How can a small protein grip a surface where positive charges sit beside nonpolar patches and glycines that offer no side chain to hold? This is the problem posed by a largely helical site on cytochrome c from a Gammaproteobacteria bacterium.

Target sequence: MNLRKKICFAATLLLLGAAVGAQPKPEDAVSYRKGIMRGMAWNIGEMGGMVKGVVPWDQKRFAFLAARNAALAPMAREGFTPDTAQAKSNAKPALWENLPNFDERNQALIDASTKLAAVAQGGDAAASKQAFIDTTKVCKGCHDKYQEKH

Starting minibinder, 71 residues: MLDLPKLSKSERIEVMLLLSDLIDAMVSPDEGEEGRKEIFAMFYNHYFPQAEATEEEIEELFQEFLRRKRQ

Predicted starting complex, target first:
Amino acid sequence: MNLRKKICFAATLLLLGAAVGAQPKPEDAVSYRKGIMRGMAWNIGEMGGMVKGVVPWDQKRFAFLAARNAALAPMAREGFTPDTAQAKSNAKPALWENLPNFDERNQALIDASTKLAAVAQGGDAAASKQAFIDTTKVCKGCHDKYQEKH
Amino acid sequence: MLDLPKLSKSERIEVMLLLSDLIDAMVSPDEGEEGRKEIFAMFYNHYFPQAEATEEEIEELFQEFLRRKRQ
């Protein structure tokens, strides 16, 4: 391939590379983070029924759900990037104006979820229930501060 | 222990009120009342699958749940 063909080929690849390198659409990132929260809700709902006495306590099932919840917690943060601040959502503007605090709360959720999974694996039901309560308090604190509600 | 299949509609709402703080905690920051209703529906259908609630019934149950929660 001669020099002129190499230059033309390189320019074509640059255009293709730029298109391939485009970031995901903001609405897809918002959809992703909502989906992760639904996945956490799925596990938290069943665990909560055991903690609240709606269904019998099952330590083995609880530990299984807690482990799944811990895997989801770090993924819940991924969709909150600055480029999604303009996307249609119910997140309060304060979230984007206070990212260090929001990141601290996300890390607290990861830490609480990890501790919950470890405690639940250990088999102590009372400790498991307390760790669950601590985890849900972290979730509520973040949502109370950064979520629009009525 | 609760006998979930035998609960009345009103008693099912009382169970949902026990779970209310969890429903609130699980609504994504990106969502409002429609998202809260979706979490409500997820939990309701999980615990009361025998009710086979329709979308219309879920809406009615959710509005009564909200009314009781505000008390």

All structures and binding outcomes here are computed by a model, not measured. The binder meets the target mainly through two helices and their connecting loop. Each design is made from, and compared with, the best so far, called the current lead.

With E31->R in the binder's connecting loop, predicted affinity falls sharply. The glutamate rests against target K34 and forms a salt bridge with target R38. Arginine probably turns that attraction into repulsion, and the model finds no convincing bound arrangement.

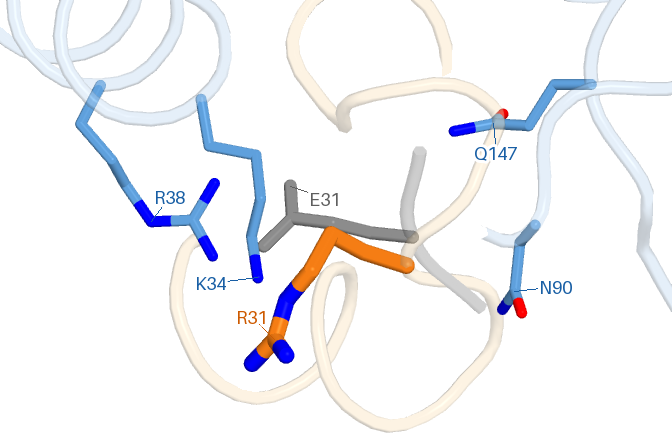
E31->R overlaid on the earlier pose near target K34 and R38, with the old side chain gray, the new one orange and target residues blue. Dashes in these pictures mark polar contacts in a single prediction; the text counts only contacts that most of the models share.

E31->K also ranks far lower. Again the binder cannot be placed reliably. Lysine and arginine differ in shape but share a positive charge, which suggests that charge is the difficulty beside target K34 and R38.

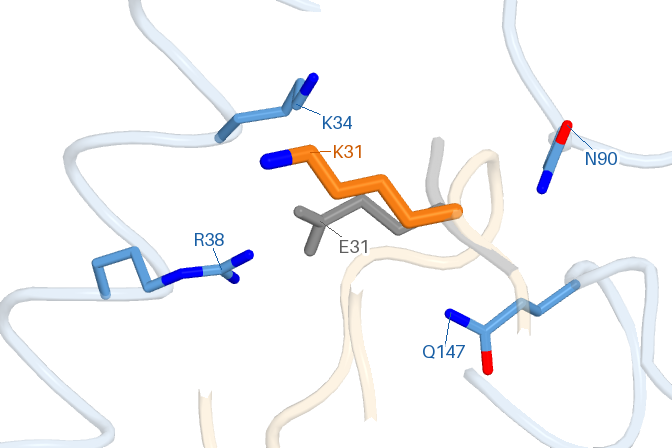
E31->K overlaid on the earlier pose, with target K34, R38, N90 and Q147.

Computed binding goes down steeply with M26->R in the first helix. Methionine nestles against target M40, A41 and I44, whereas the arginine variant has no dependable binding geometry. This nonpolar patch probably cannot compensate a charged group for the water it loses.

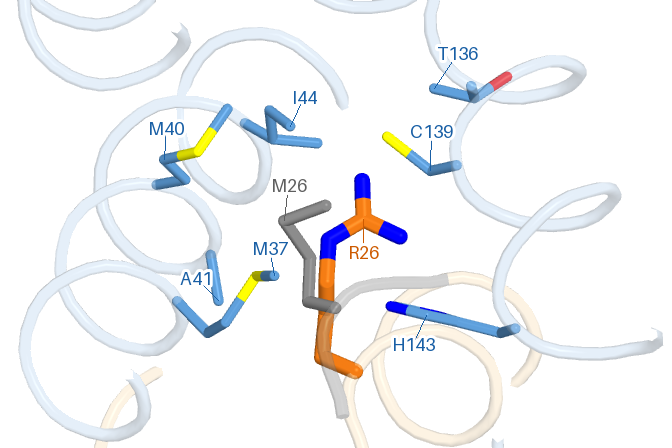
M26->R among target M40, A41 and I44.

The neighboring substitution A25->I ranks higher. Isoleucine keeps alanine's contacts with target C139 and K140 and its backbone hydrogen bond to target H143, while also reaching target T136. The branched side chain appears to fill space that a methyl group leaves empty. This design becomes the current lead.

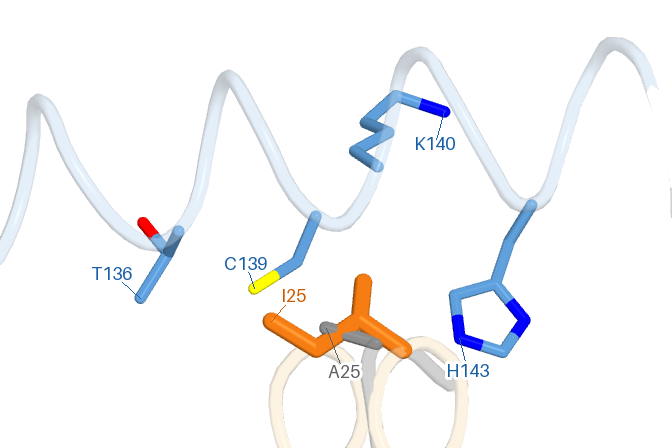
A25->I beside target T136, C139, K140 and H143.

When V27->R, E31->R and E38->D are combined, predicted affinity falls a long way. In the lead, V27 touches target H143 and Q147, and both glutamates pair with target R38. The variant's placement is uncertain. The charge reversal at 31, already damaging alone, may be enough to explain this.

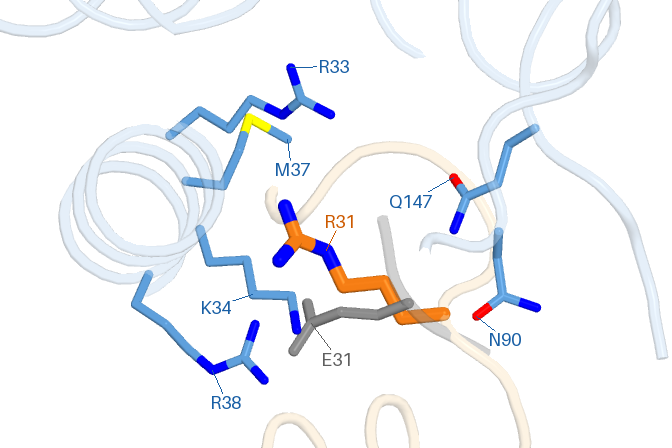
E31->R from the combined design, overlaid on the earlier pose near target R33, K34 and R38.

I25->Q ranks far below the current lead. Glutamine still meets target T136 and K140 but loses target C139, and binder L22 parts from target I44. A polar amide seems a poor replacement for nonpolar bulk here.

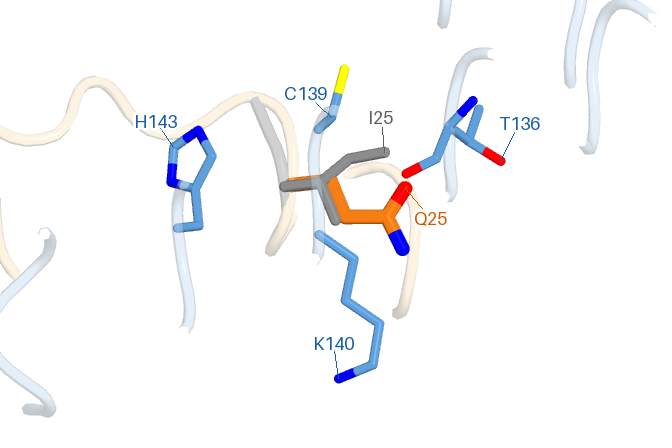
I25->Q with target T136, C139 and K140.

D30->E, in the connecting loop, sends computed binding down. The salt bridge to target R33 survives, but hydrogen bonds to target S89 and the N90 backbone give way to one with the backbone of target K34. Since the charge is unchanged, aspartate's shorter reach probably fits better.

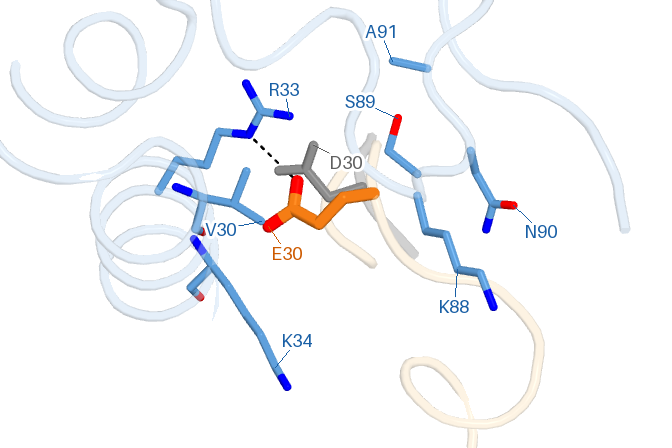
D30->E among target R33, K34, S89 and N90.

At the binder's amino terminus, M1->K lowers predicted affinity. Methionine lies against target P56, while lysine finds no lasting partner. Losing that nonpolar contact may contribute, although a hydrogen bond from the backbone of binder G32 to target N90 also disappears.

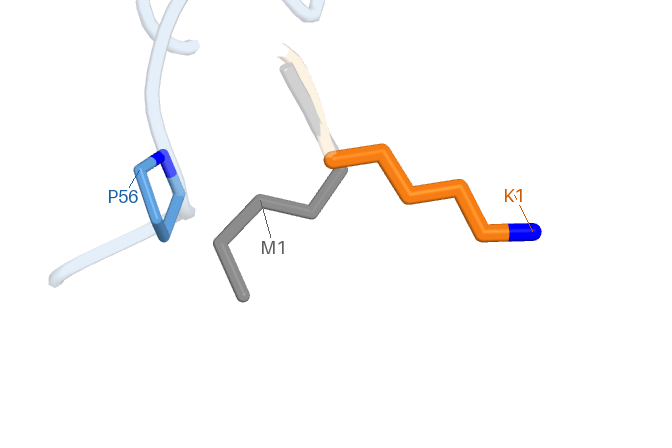
M1->K near target P56.

Predicted affinity rises with D24->E in the first helix. Either acid only grazes target H143. Elsewhere, binder F43 gains contact with target A41, and binder V27 stops packing against target Q147, so the contacts offer no clear explanation. E24 joins I25 in the current lead.

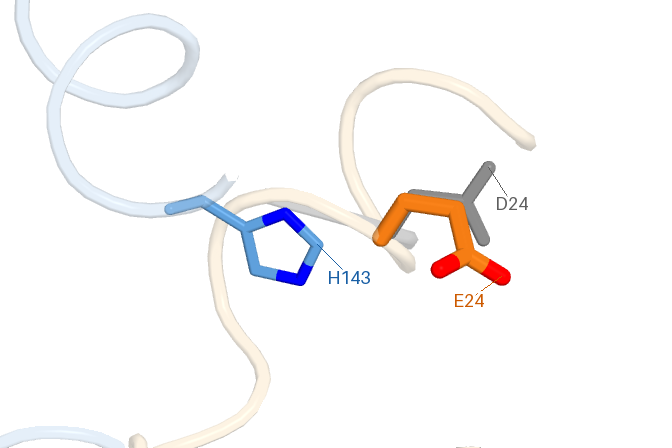
D24->E beside target H143.

Together, R36->E, F43->W and H46->Y in the second helix make computed binding go up. Where arginine only brushed the target's tail, glutamate hydrogen-bonds to target H150. Tryptophan retains phenylalanine's contacts with target A41 and G45, reaches target I44 and hydrogen-bonds to the A41 backbone. Its ring NH provides a donor that phenylalanine lacks. Tyrosine lies against target E46, as histidine did. The new hydrogen bonds plausibly help, but no substitution can be credited individually. All three are carried forward.

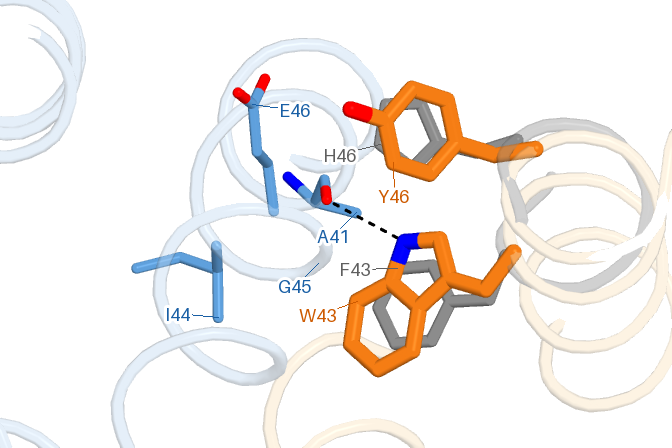
F43->W and H46->Y against target A41, I44, G45 and E46.

The design with L22->F ranks lower. Phenylalanine meets the same target residues as leucine: G48, K52, F132 and T136. However, target K52 loses its salt bridge with binder D21 and its hydrogen bond with the backbone of binder L18. The larger ring may disturb these neighbors.

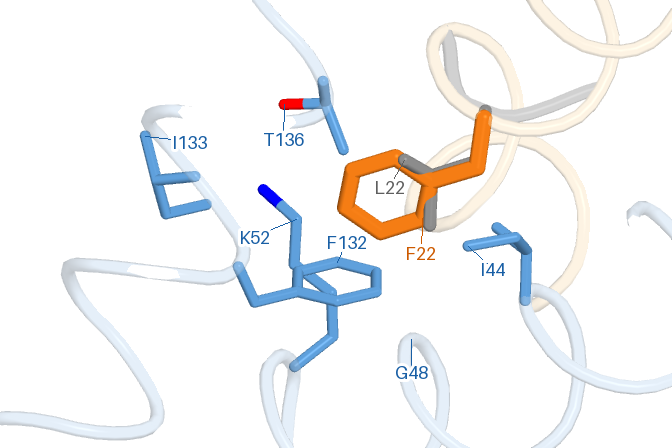
L22->F among target G48, K52, F132 and T136.

E33->H leaves predicted affinity essentially unchanged. Glutamate touches target H150 and histidine makes no persistent contact, suggesting that this interaction contributes little. The current lead keeps E33.

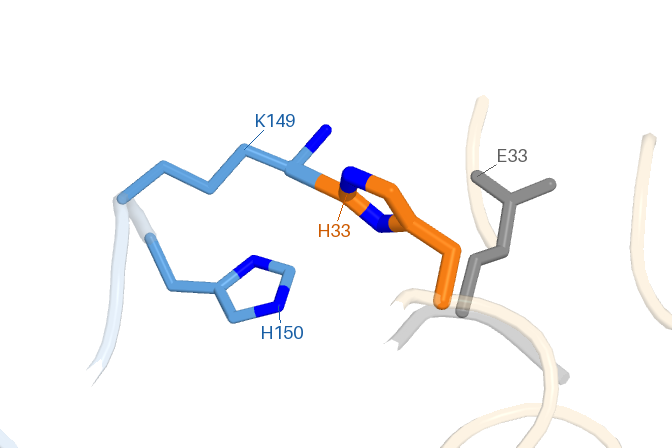
E33->H near target K149 and H150.

Combining D30->K, E33->P and Y46->L drives computed binding far down. Lysine gives up aspartate's salt bridge to target R33 and only skims target N90, while nearby binder S28 loses its hold on target K34, M37 and Q147. Proline drops the contact with target H150, and leucine still meets target E46. Charge reversal in the loop is a likely cause, though it is not tested alone.

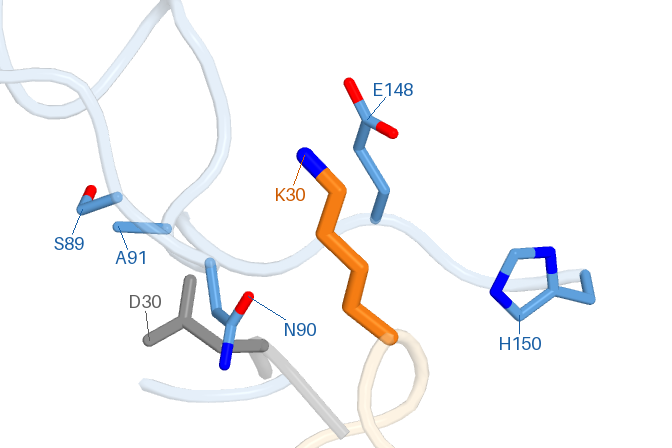
D30->K near target S89, N90 and A91, with the old binder overlaid on the new pose.

A design carrying L4->F, P29->Q and M42->F ranks much lower. Position 4 loses target V54, and position 42 loses target R38 while keeping target W42. Glutamine actually touches more of the target than proline does, adding H143, Q147 and N90. Lost packing or a more flexible loop could outweigh those additions, but the effects cannot be separated.

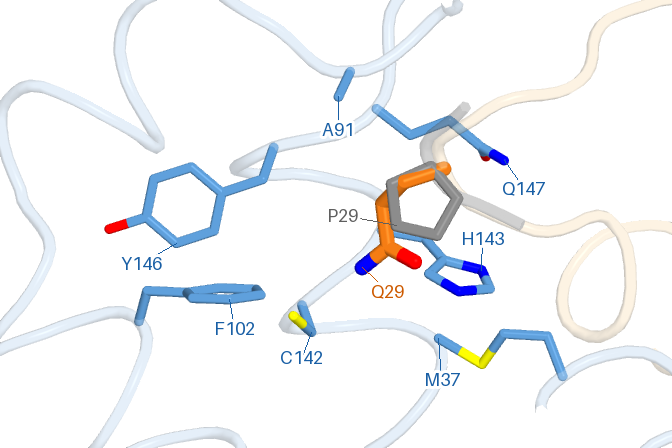
P29->Q with target A91, H143 and Q147.

Predicted affinity falls with V27->N, P29->S and Y46->K. Asparagine preserves the backbone hydrogen bond to target Q147, and lysine gains a salt bridge to target E46. Serine, however, loses proline's packing against target F80 and its backbone hydrogen bond with target A91. The cost in the loop may exceed any benefit from the new ion pair.

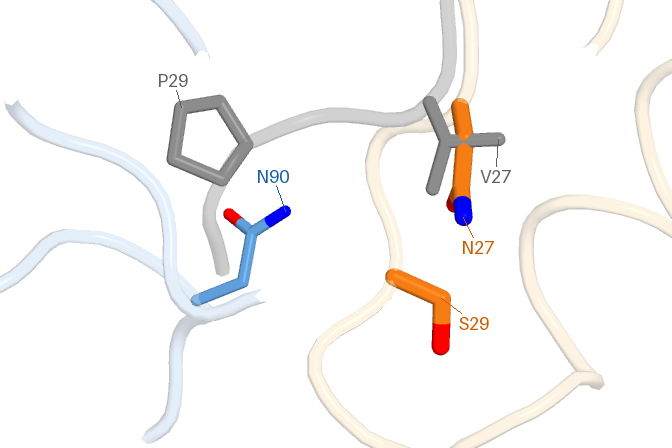
P29->S and V27->N near target N90, with the old binder overlaid on the new pose.

With L19->W in the first helix, computed binding goes down markedly. Leucine contacts target K52, and tryptophan extends to target G49 and V54 as well. Meanwhile, binder L22, M26 and W43 lose target G48, M40 and I44, respectively. The bulky ring probably wedges the helices out of their close fit.

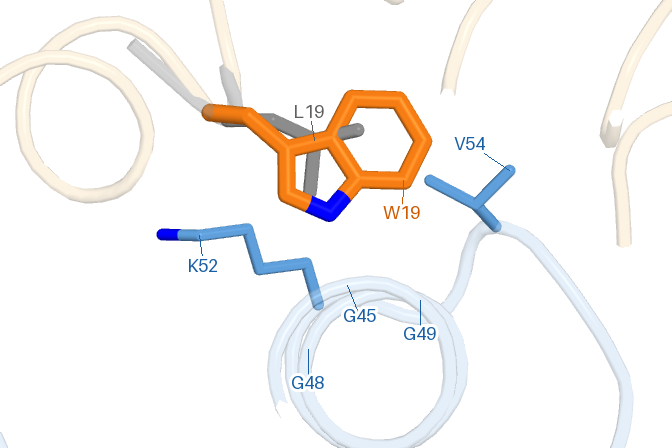
L19->W beside target G49, K52 and V54.

The combination L22->A, S28->E and I39->T ranks far lower. Alanine keeps only target F132 among leucine's partners, and threonine loses isoleucine's contacts with target R38 and A41. Glutamate retains serine's partners, so reduced nonpolar packing is the likelier explanation, although no single cause is isolated.

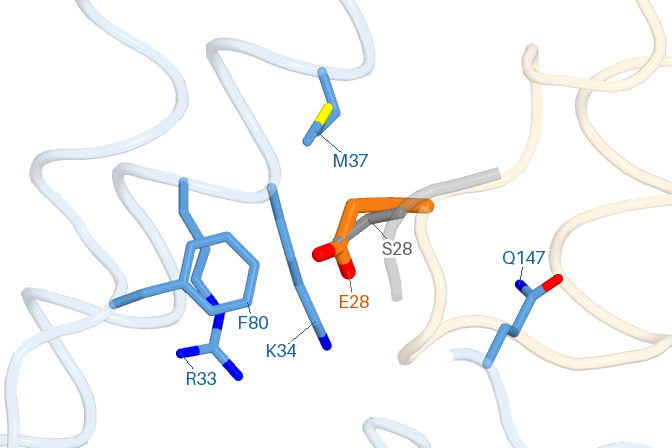
S28->E among target K34, M37 and Q147.

The best design overall carries D24->E, A25->I, R36->E, F43->W and H46->Y. It ranks far higher than the starting binder, and its interface is predicted with confidence.

Final sequence: MLDLPKLSKSERIEVMLLLSDLIEIMVSPDEGEEGEKEIFAMWYNYYFPQAEATEEEIEELFQEFLRRKRQ

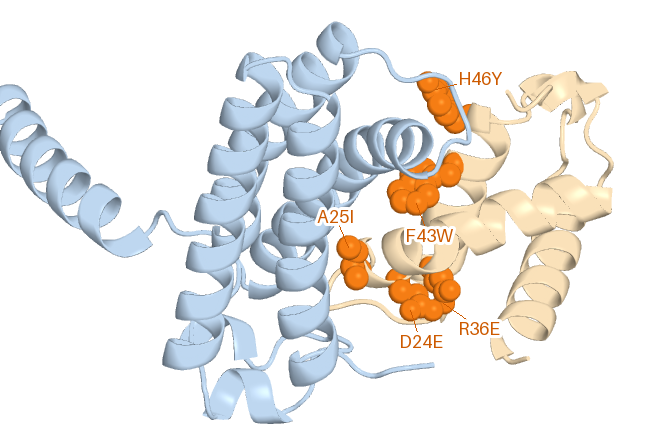
The final complex, with the target pale blue, the binder pale orange and side chains that differ from the start as orange spheres.

For this target, the predictions favor a first helix with well-fitted nonpolar side chains: leucine at binder positions 19 and 22, isoleucine at 25 against target T136 and C139, and methionine at 26 against target M40, A41 and I44. In the connecting loop, they favor aspartate at 30 and glutamate at 31, facing target R33 and R38. Evidence from combined substitutions also supports proline at 29 and a second helix with glutamate at 36, tryptophan at 43 and tyrosine at 46. Glutamate at 24 is preferred for reasons that remain unclear. To preserve predicted affinity, avoid positive charge at binder positions 1, 26, 31 and probably 30, a polar amide at 25, and large rings at 19 or 22, which appear to disturb the contacts around them.